Tuning a nanobody against Replication factor A protein 3

The starting design is a nanobody of 118 residues, set against a largely helical stretch near the C-terminus of Replication factor A protein 3 from Chytridiomycetes. All structures and binding effects here are computed; none come from measurements.

Target sequence: MNTPRVNSELIGNFKGKTVRIVGRVLSSMEDGTTILESSDGGQVKVKLTSTNGFQQDLYVEVIGKVESDMSIIESSTVEFGDAMDIDSYNKMVLLSLQFPDLF

Starting nanobody: QVQLVQSGGGLVQAGGSLRLSCAASVRISSLFFIGWYRQAPGKQRELVADIIIGGILEYADSGKGRFTISRDNAKNTVYLQMNRLKPEDTAVYYCHAASLEGIFQTAWGQGTQVTVSS

Here is the predicted structure of the unmutated complex.
Amino acid sequence: MNTPRVNSELIGNFKGKTVRIVGRVLSSMEDGTTILESSDGGQVKVKLTSTNGFQQDLYVEVIGKVESDMSIIESSTVEFGDAMDIDSYNKMVLLSLQFPDLF
Amino acid sequence: QVQLVQSGGGLVQAGGSLRLSCAASVRISSLFFIGWYRQAPGKQRELVADIIIGGILEYADSGKGRFTISRDNAKNTVYLQMNRLKPEDTAVYYCHAASLEGIFQTAWGQGTQVTVSS
């Protein structure tokens, strides 16, 4: 397991660690502050460092470090586009943590 | 692209049995999960059973003890054996799989009608 995949409910278990999260962009501000709707429906705050923002409703993957306030400082991103099977992705997140040797 | 082709299904009397098949275009062992959902008229799709990576089996309560999911890796095919069928099992059954070869993606089979008469 390289970078653990998480959703909003799991982030608190990974403070200080680098994680991978996928979500739909709810808002993205000029200062890099971005709110994602995670695969479990919860919201996650991301501070972008490598780009200035995303269009609303894009699905993006963010790799970044979890801060003590549960926000993520982003180090890289991948855009998935405007459609994604997010519920099946959430199932994969849960499975990857339950069976880490298989992922 | 994962492609799923279903076969089986049909009309059966209550108490009878059916076996559904789902052939995948990729190796079943490389999928995060593959299995079966069903949708009755006016209801949302619900999980029936699936095989999770590592060979772990997951069954919904509605068919537990009556339904068995299995696979034949040589044929890239997953089976759902449904025994002691009830009218409440009447639905369209869909094969569903998820892969992360490259980008995360999922696939649905075309659907197979199962009708259980009383």

Numbering runs sequentially along each chain, not by an antibody scheme. In CDR1, the binder's F32 rests on target M92 and F103, and F33 on S88 and K91. In CDR2, I52, I53 and I56 cover target L95, F99, L102 and F103, while D50 and E58 form salt bridges with K91. In CDR3, F104 lies against target M84, S88, Y89 and M92, with H96 and T106 hydrogen bonding to S88 and D85 respectively. Each variant is built on the incumbent, the best design so far, and compared with it.

The first variant pairs I52K with E58W, replacing the binder's contact with target L95 and a salt bridge to K91. The prediction flags a possible affinity loss. No reliable pose emerges, perhaps because a charge lands on a greasy patch while K91 loses an acidic partner.

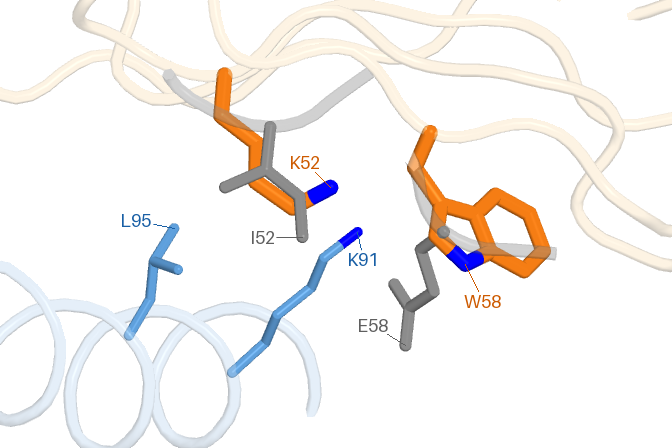
I52K and E58W near target K91 and L95, with old side chains gray, new ones orange and target residues blue. Dashes in these pictures mark polar contacts in a single prediction; the text follows the consensus of the predictions, so the two can differ.

Next come I52A and I56R, whose isoleucines touch target L95 and F99 respectively. Predicted binding is diminished, and the placement is again uncertain. Alanine offers less surface and arginine adds charge, and either could suit this nonpolar patch poorly.

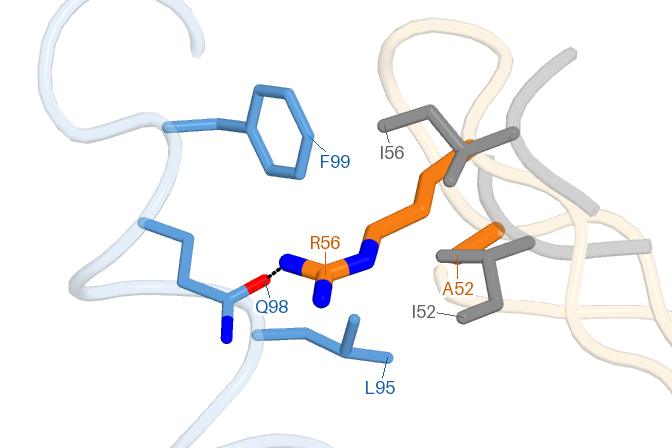
I56R and I52A beside target L95, Q98 and F99.

Consider L57A with I103L. The binder's L57 in CDR2 has no lasting contact, and its I103 in CDR3 only grazes target F80. The pair is predicted to improve binding and becomes the incumbent. A57 stays uninvolved, while L103 settles against the target's strand residues V78 and F80. Leucine branches farther from the backbone, which may help it reach, though the mutations are not separated here.

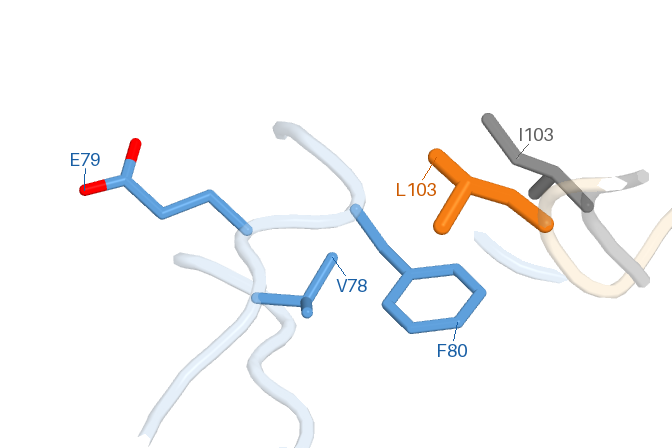
I103L with target V78, E79 and F80.

E58N and L100F change a glutamate that now just brushes target K91 and a CDR3 leucine lying against R5. The model suggests that they hinder recognition. Neither new residue holds a contact, so the lost charge or the bulkier ring could be responsible.

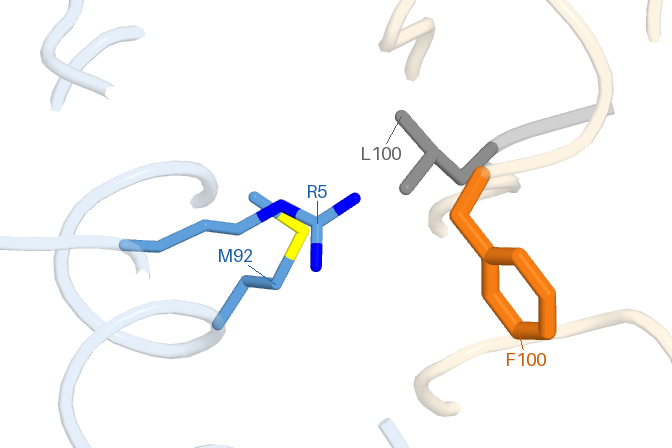
L100F near target R5 and M92.

F33N removes the CDR1 ring that covers target S88 and K91. When it enters the incumbent, predicted binding is greatly weakened, and no dependable pose remains. A small polar amide probably cannot replace a broad ring against lysine's hydrocarbon stem.

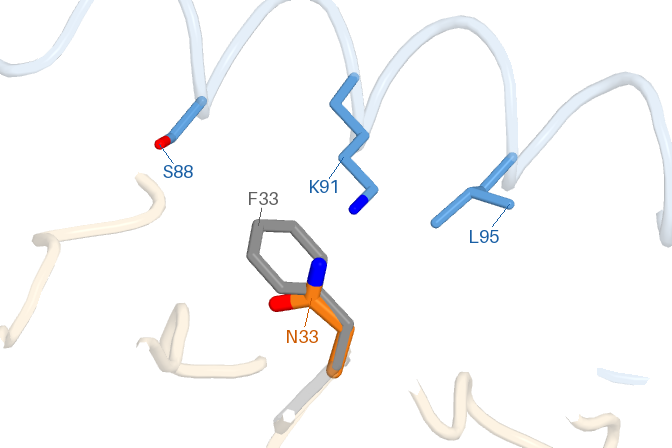
F33N, laid onto the earlier design's pose, with target S88, K91 and L95.

E101G alters a CDR3 residue with no steady contact, and L103I reverts the leucine touching target V78 and F80. Introducing them lowers the expected affinity. G101 touches nothing consistently and I103 lets go of the strand. That supports leucine at binder position 103, although glycine may also loosen the loop.

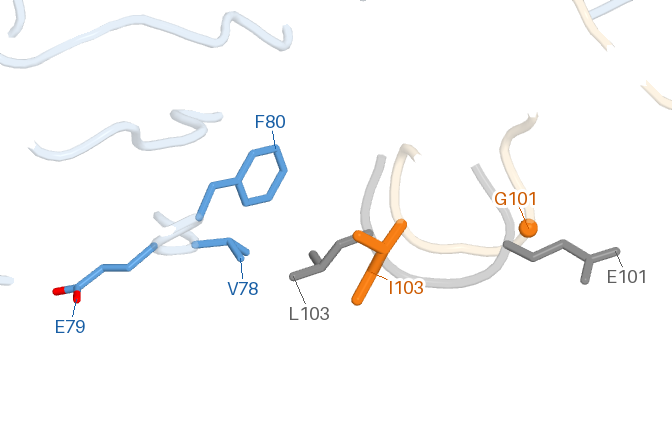
L103I and E101G near target V78, E79 and F80.

G54Y enlarges a CDR2 glycine that skims target L102, while F104Y adds a hydroxyl to the ring against M84, S88, Y89 and M92. The flag here is a large predicted affinity loss. With no trustworthy pose, crowding at 54 and a buried hydroxyl at 104 are both possible causes.

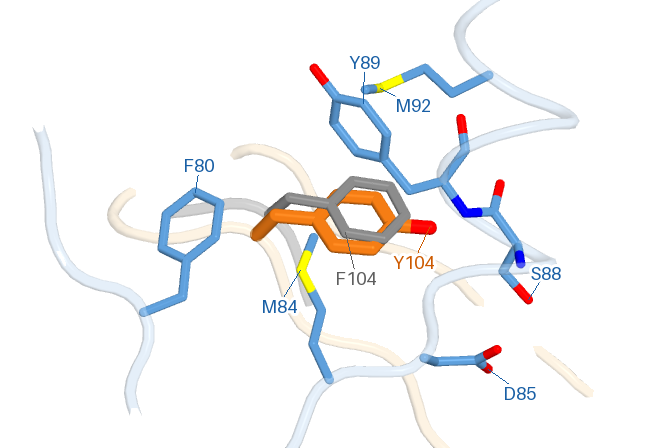
F104Y among target F80, M84, D85, S88, Y89 and M92.

The next variant combines I56V, L100D and F104I, changing the binder's contacts with target F99, R5 and the patch around Y89. Computed binding is diminished, and the complex cannot be placed with confidence. All three mutations remove nonpolar surface, and an acid where R5 was touched apparently does not compensate.

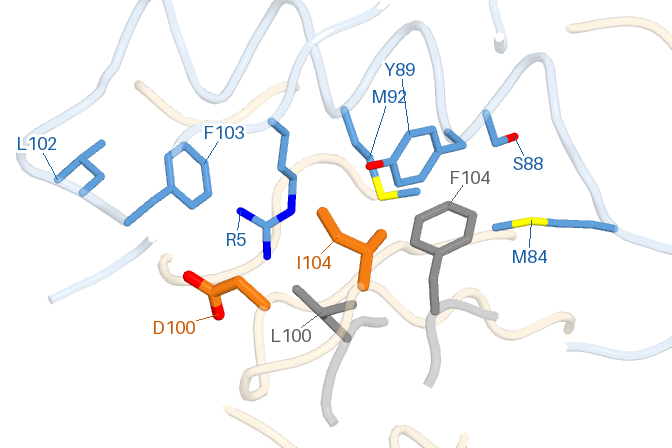
F104I and L100D with target R5, M84, S88, Y89, M92, L102 and F103.

Now take F104M alone, at the same site against target M84, S88, Y89 and M92. It is predicted to worsen binding sharply and yields no convincing pose. Methionine is also hydrophobic, so the ring's flat, rigid shape seems to matter.

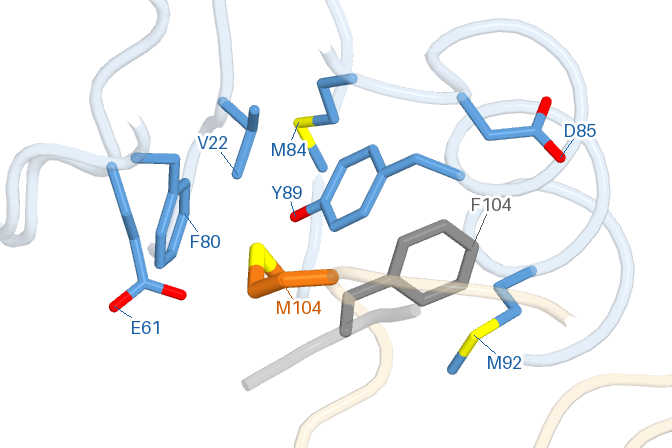
F104M with target V22, E61, F80, M84, D85, Y89 and M92.

L103I and F104L together change the CDR3 neighbors covering target V78, F80 and the Y89 patch. The model suggests much poorer recognition, with no settled pose. Disturbing adjacent anchors may leave the loop with little grip.

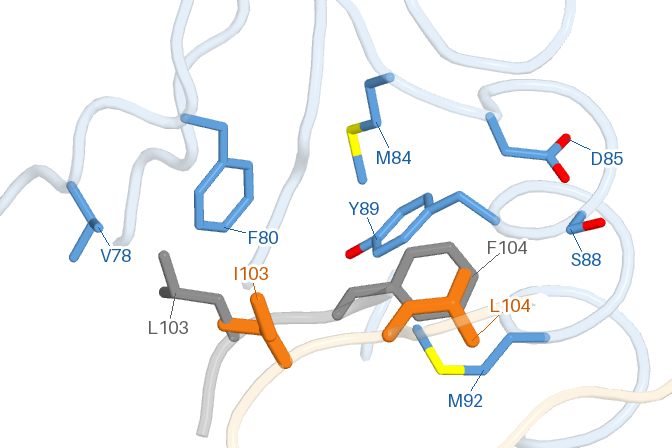
F104L and L103I near target V78, F80, M84, D85, S88, Y89 and M92.

S29F in CDR1 and S99W in CDR3 replace serines with no stable contact, and D50Q replaces a salt bridge to target K91. With these in the incumbent, modelled binding is improved, and all three carry forward. Q50 hydrogen bonds to K91, neither new ring engages the target, and the binder's F33 loses touch with S88. The contacts do not explain the gain, but a neutral partner for K91 appears acceptable.

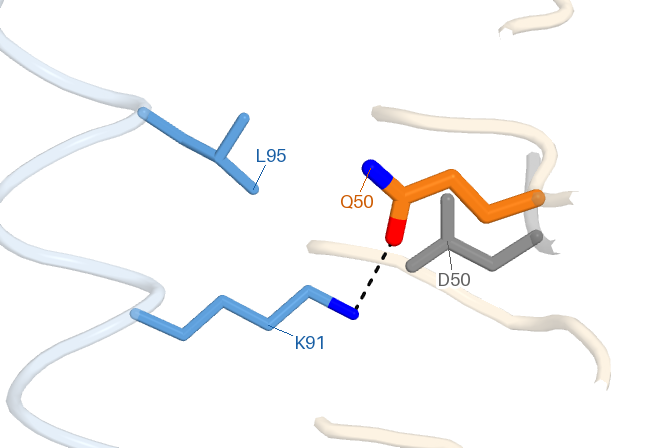
D50Q beside target K91 and L95.

F32I swaps the CDR1 ring on target M92 and F103 for a smaller, branched side chain. Introducing it raises predicted affinity greatly, making this the incumbent. I32 keeps the same partners. Elsewhere, the binder's F33 regains S88, H96 adds a hydrogen bond to D85 and L100 reaches M92, though F104 leaves M84. Less bulk probably lets the surrounding loops seat more closely.

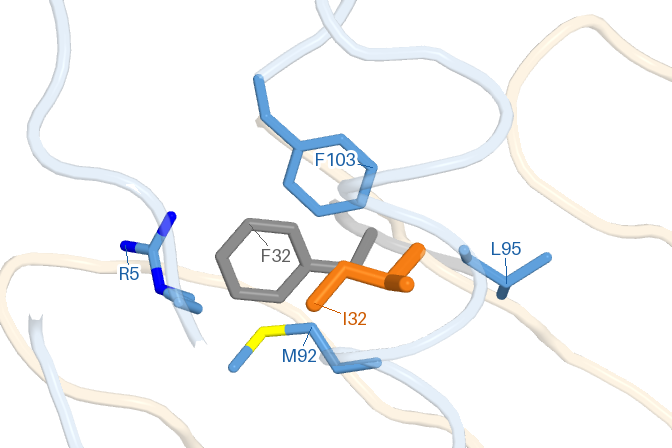
F32I with target R5, M92, L95 and F103.

I53V shortens a side chain now spanning target F99, L102 and F103, and L100Y replaces a leucine now on M92 and F103. The prediction flags a likely affinity loss. V53 misses F99, and Y100 gives up F103 while hydrogen bonding to R5. The binder's L103 loses V78, and its F104 trades a contact it had acquired with F80 for M84. The new bond seems not to repay the lost packing.

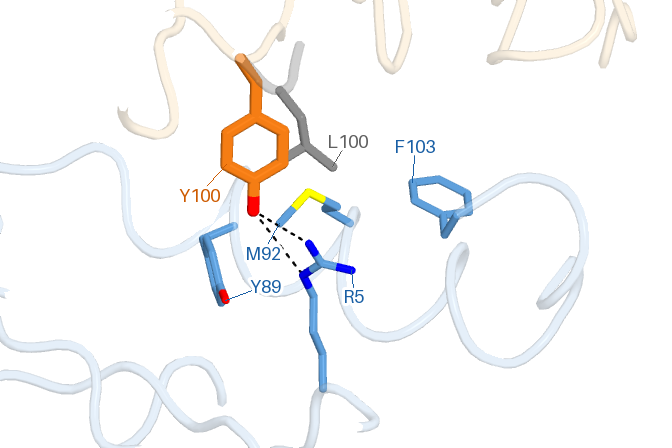
L100Y near target R5, Y89, M92 and F103.

F33S and I53L change the ring over target S88 and K91 and the isoleucine on F99, L102 and F103. Predicted binding is greatly diminished. L53 keeps its partners, but S33 holds none. The binder's Q50 also loses its bond to K91, I52 its hold on F99, and F104 its contact with F80. Given F33N, the missing ring is the likelier cause.

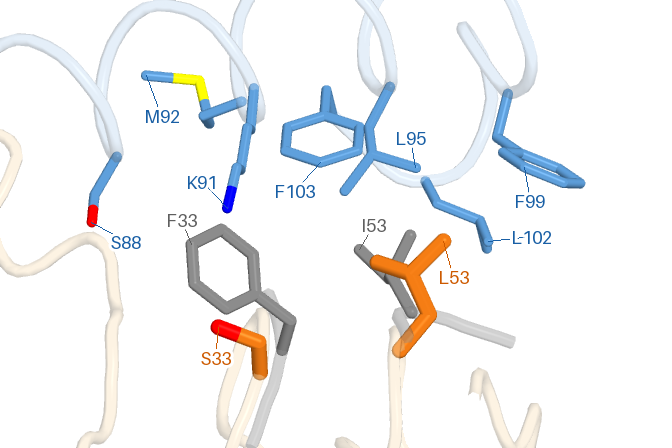
I53L and F33S with target S88, K91, M92, L95, F99, L102 and F103.

Consider L100M with F104L, where the leucine touches target M92 and F103, and the ring touches F80, S88, Y89 and M92. These are expected to worsen binding. M100 drops F103 and L104 drops F80, while the binder's H96 loses its bond to S88 and L103 loses V78. Similar greasiness is apparently not enough without the matching shape.

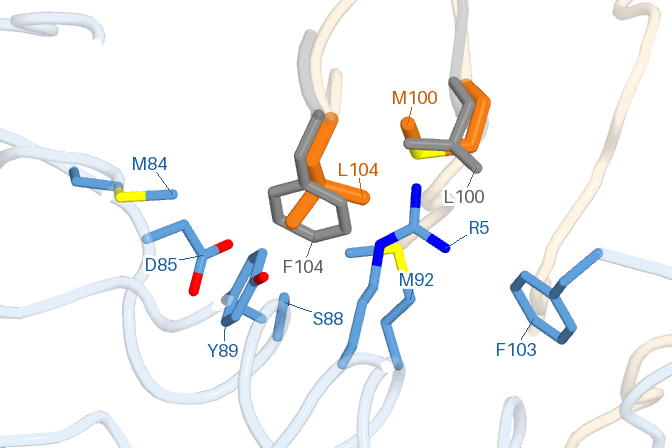
F104L and L100M near target R5, M84, D85, S88, Y89, M92 and F103.

I32W and I53W replace isoleucines that share target F103 and also touch M92 and the F99 and L102 patch, respectively. The model suggests that they badly hinder recognition, and it finds no credible pose. Two tryptophans probably overcrowd this surface, consistent with the gain from shrinking binder position 32.

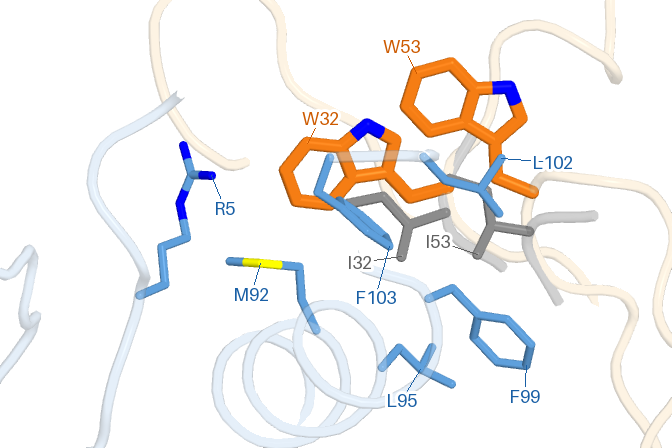
I32W and I53W with target R5, M92, L95, F99, L102 and F103.

L100Y on its own replaces the leucine against target M92 and F103. When it enters the incumbent, computed binding is weakened. Y100 keeps only M92, with no bond to R5 this time, and the binder's L103 again loses V78 as F104 picks up M84. The larger ring seems to shift CDR3 even without I53V.

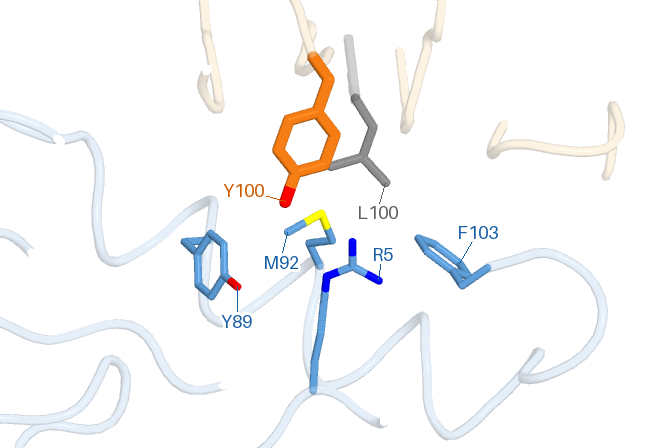
L100Y alone beside target R5, Y89, M92 and F103.

The best design overall is the variant that added F32I, carrying S29F, F32I, D50Q, L57A, S99W and I103L. It is predicted to bind far better than the start, with a confidently modelled interface.

Final nanobody: QVQLVQSGGGLVQAGGSLRLSCAASVRIFSLIFIGWYRQAPGKQRELVAQIIIGGIAEYADSGKGRFTISRDNAKNTVYLQMNRLKPEDTAVYYCHAAWLEGLFQTAWGQGTQVTVSS

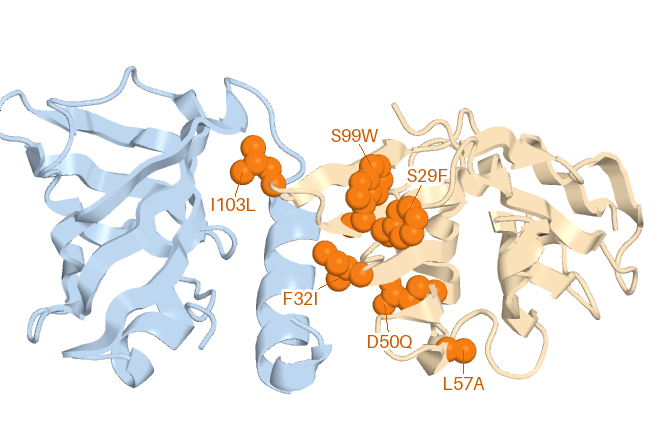
The final complex, with the target pale blue, the binder pale orange and side chains that differ from the start as orange spheres.

For this target, the predictions favor a closely fitted hydrophobic surface with polar partners alongside. Binder positions 33 and 104 want phenylalanine, the first over target S88 and K91, the second against F80, S88, Y89 and M92. Isoleucine at 32 and leucine at 100 suit target M92 and F103, and leucine at 103 reaches V78 and F80. Isoleucines at 52, 53 and 56 cover the target's L95, F99, L102 and F103, though these were only changed in combination.

Target K91 takes neutral hydrogen bonds from the binder's Q50 and framework Y37. Target D85 takes them from H96, T106 and framework W108, with H96 also bonding to S88. The predictions argue against removing either anchoring ring, putting charges on the CDR2 hydrophobic patch, or placing bulky aromatics at binder positions 32 and 100.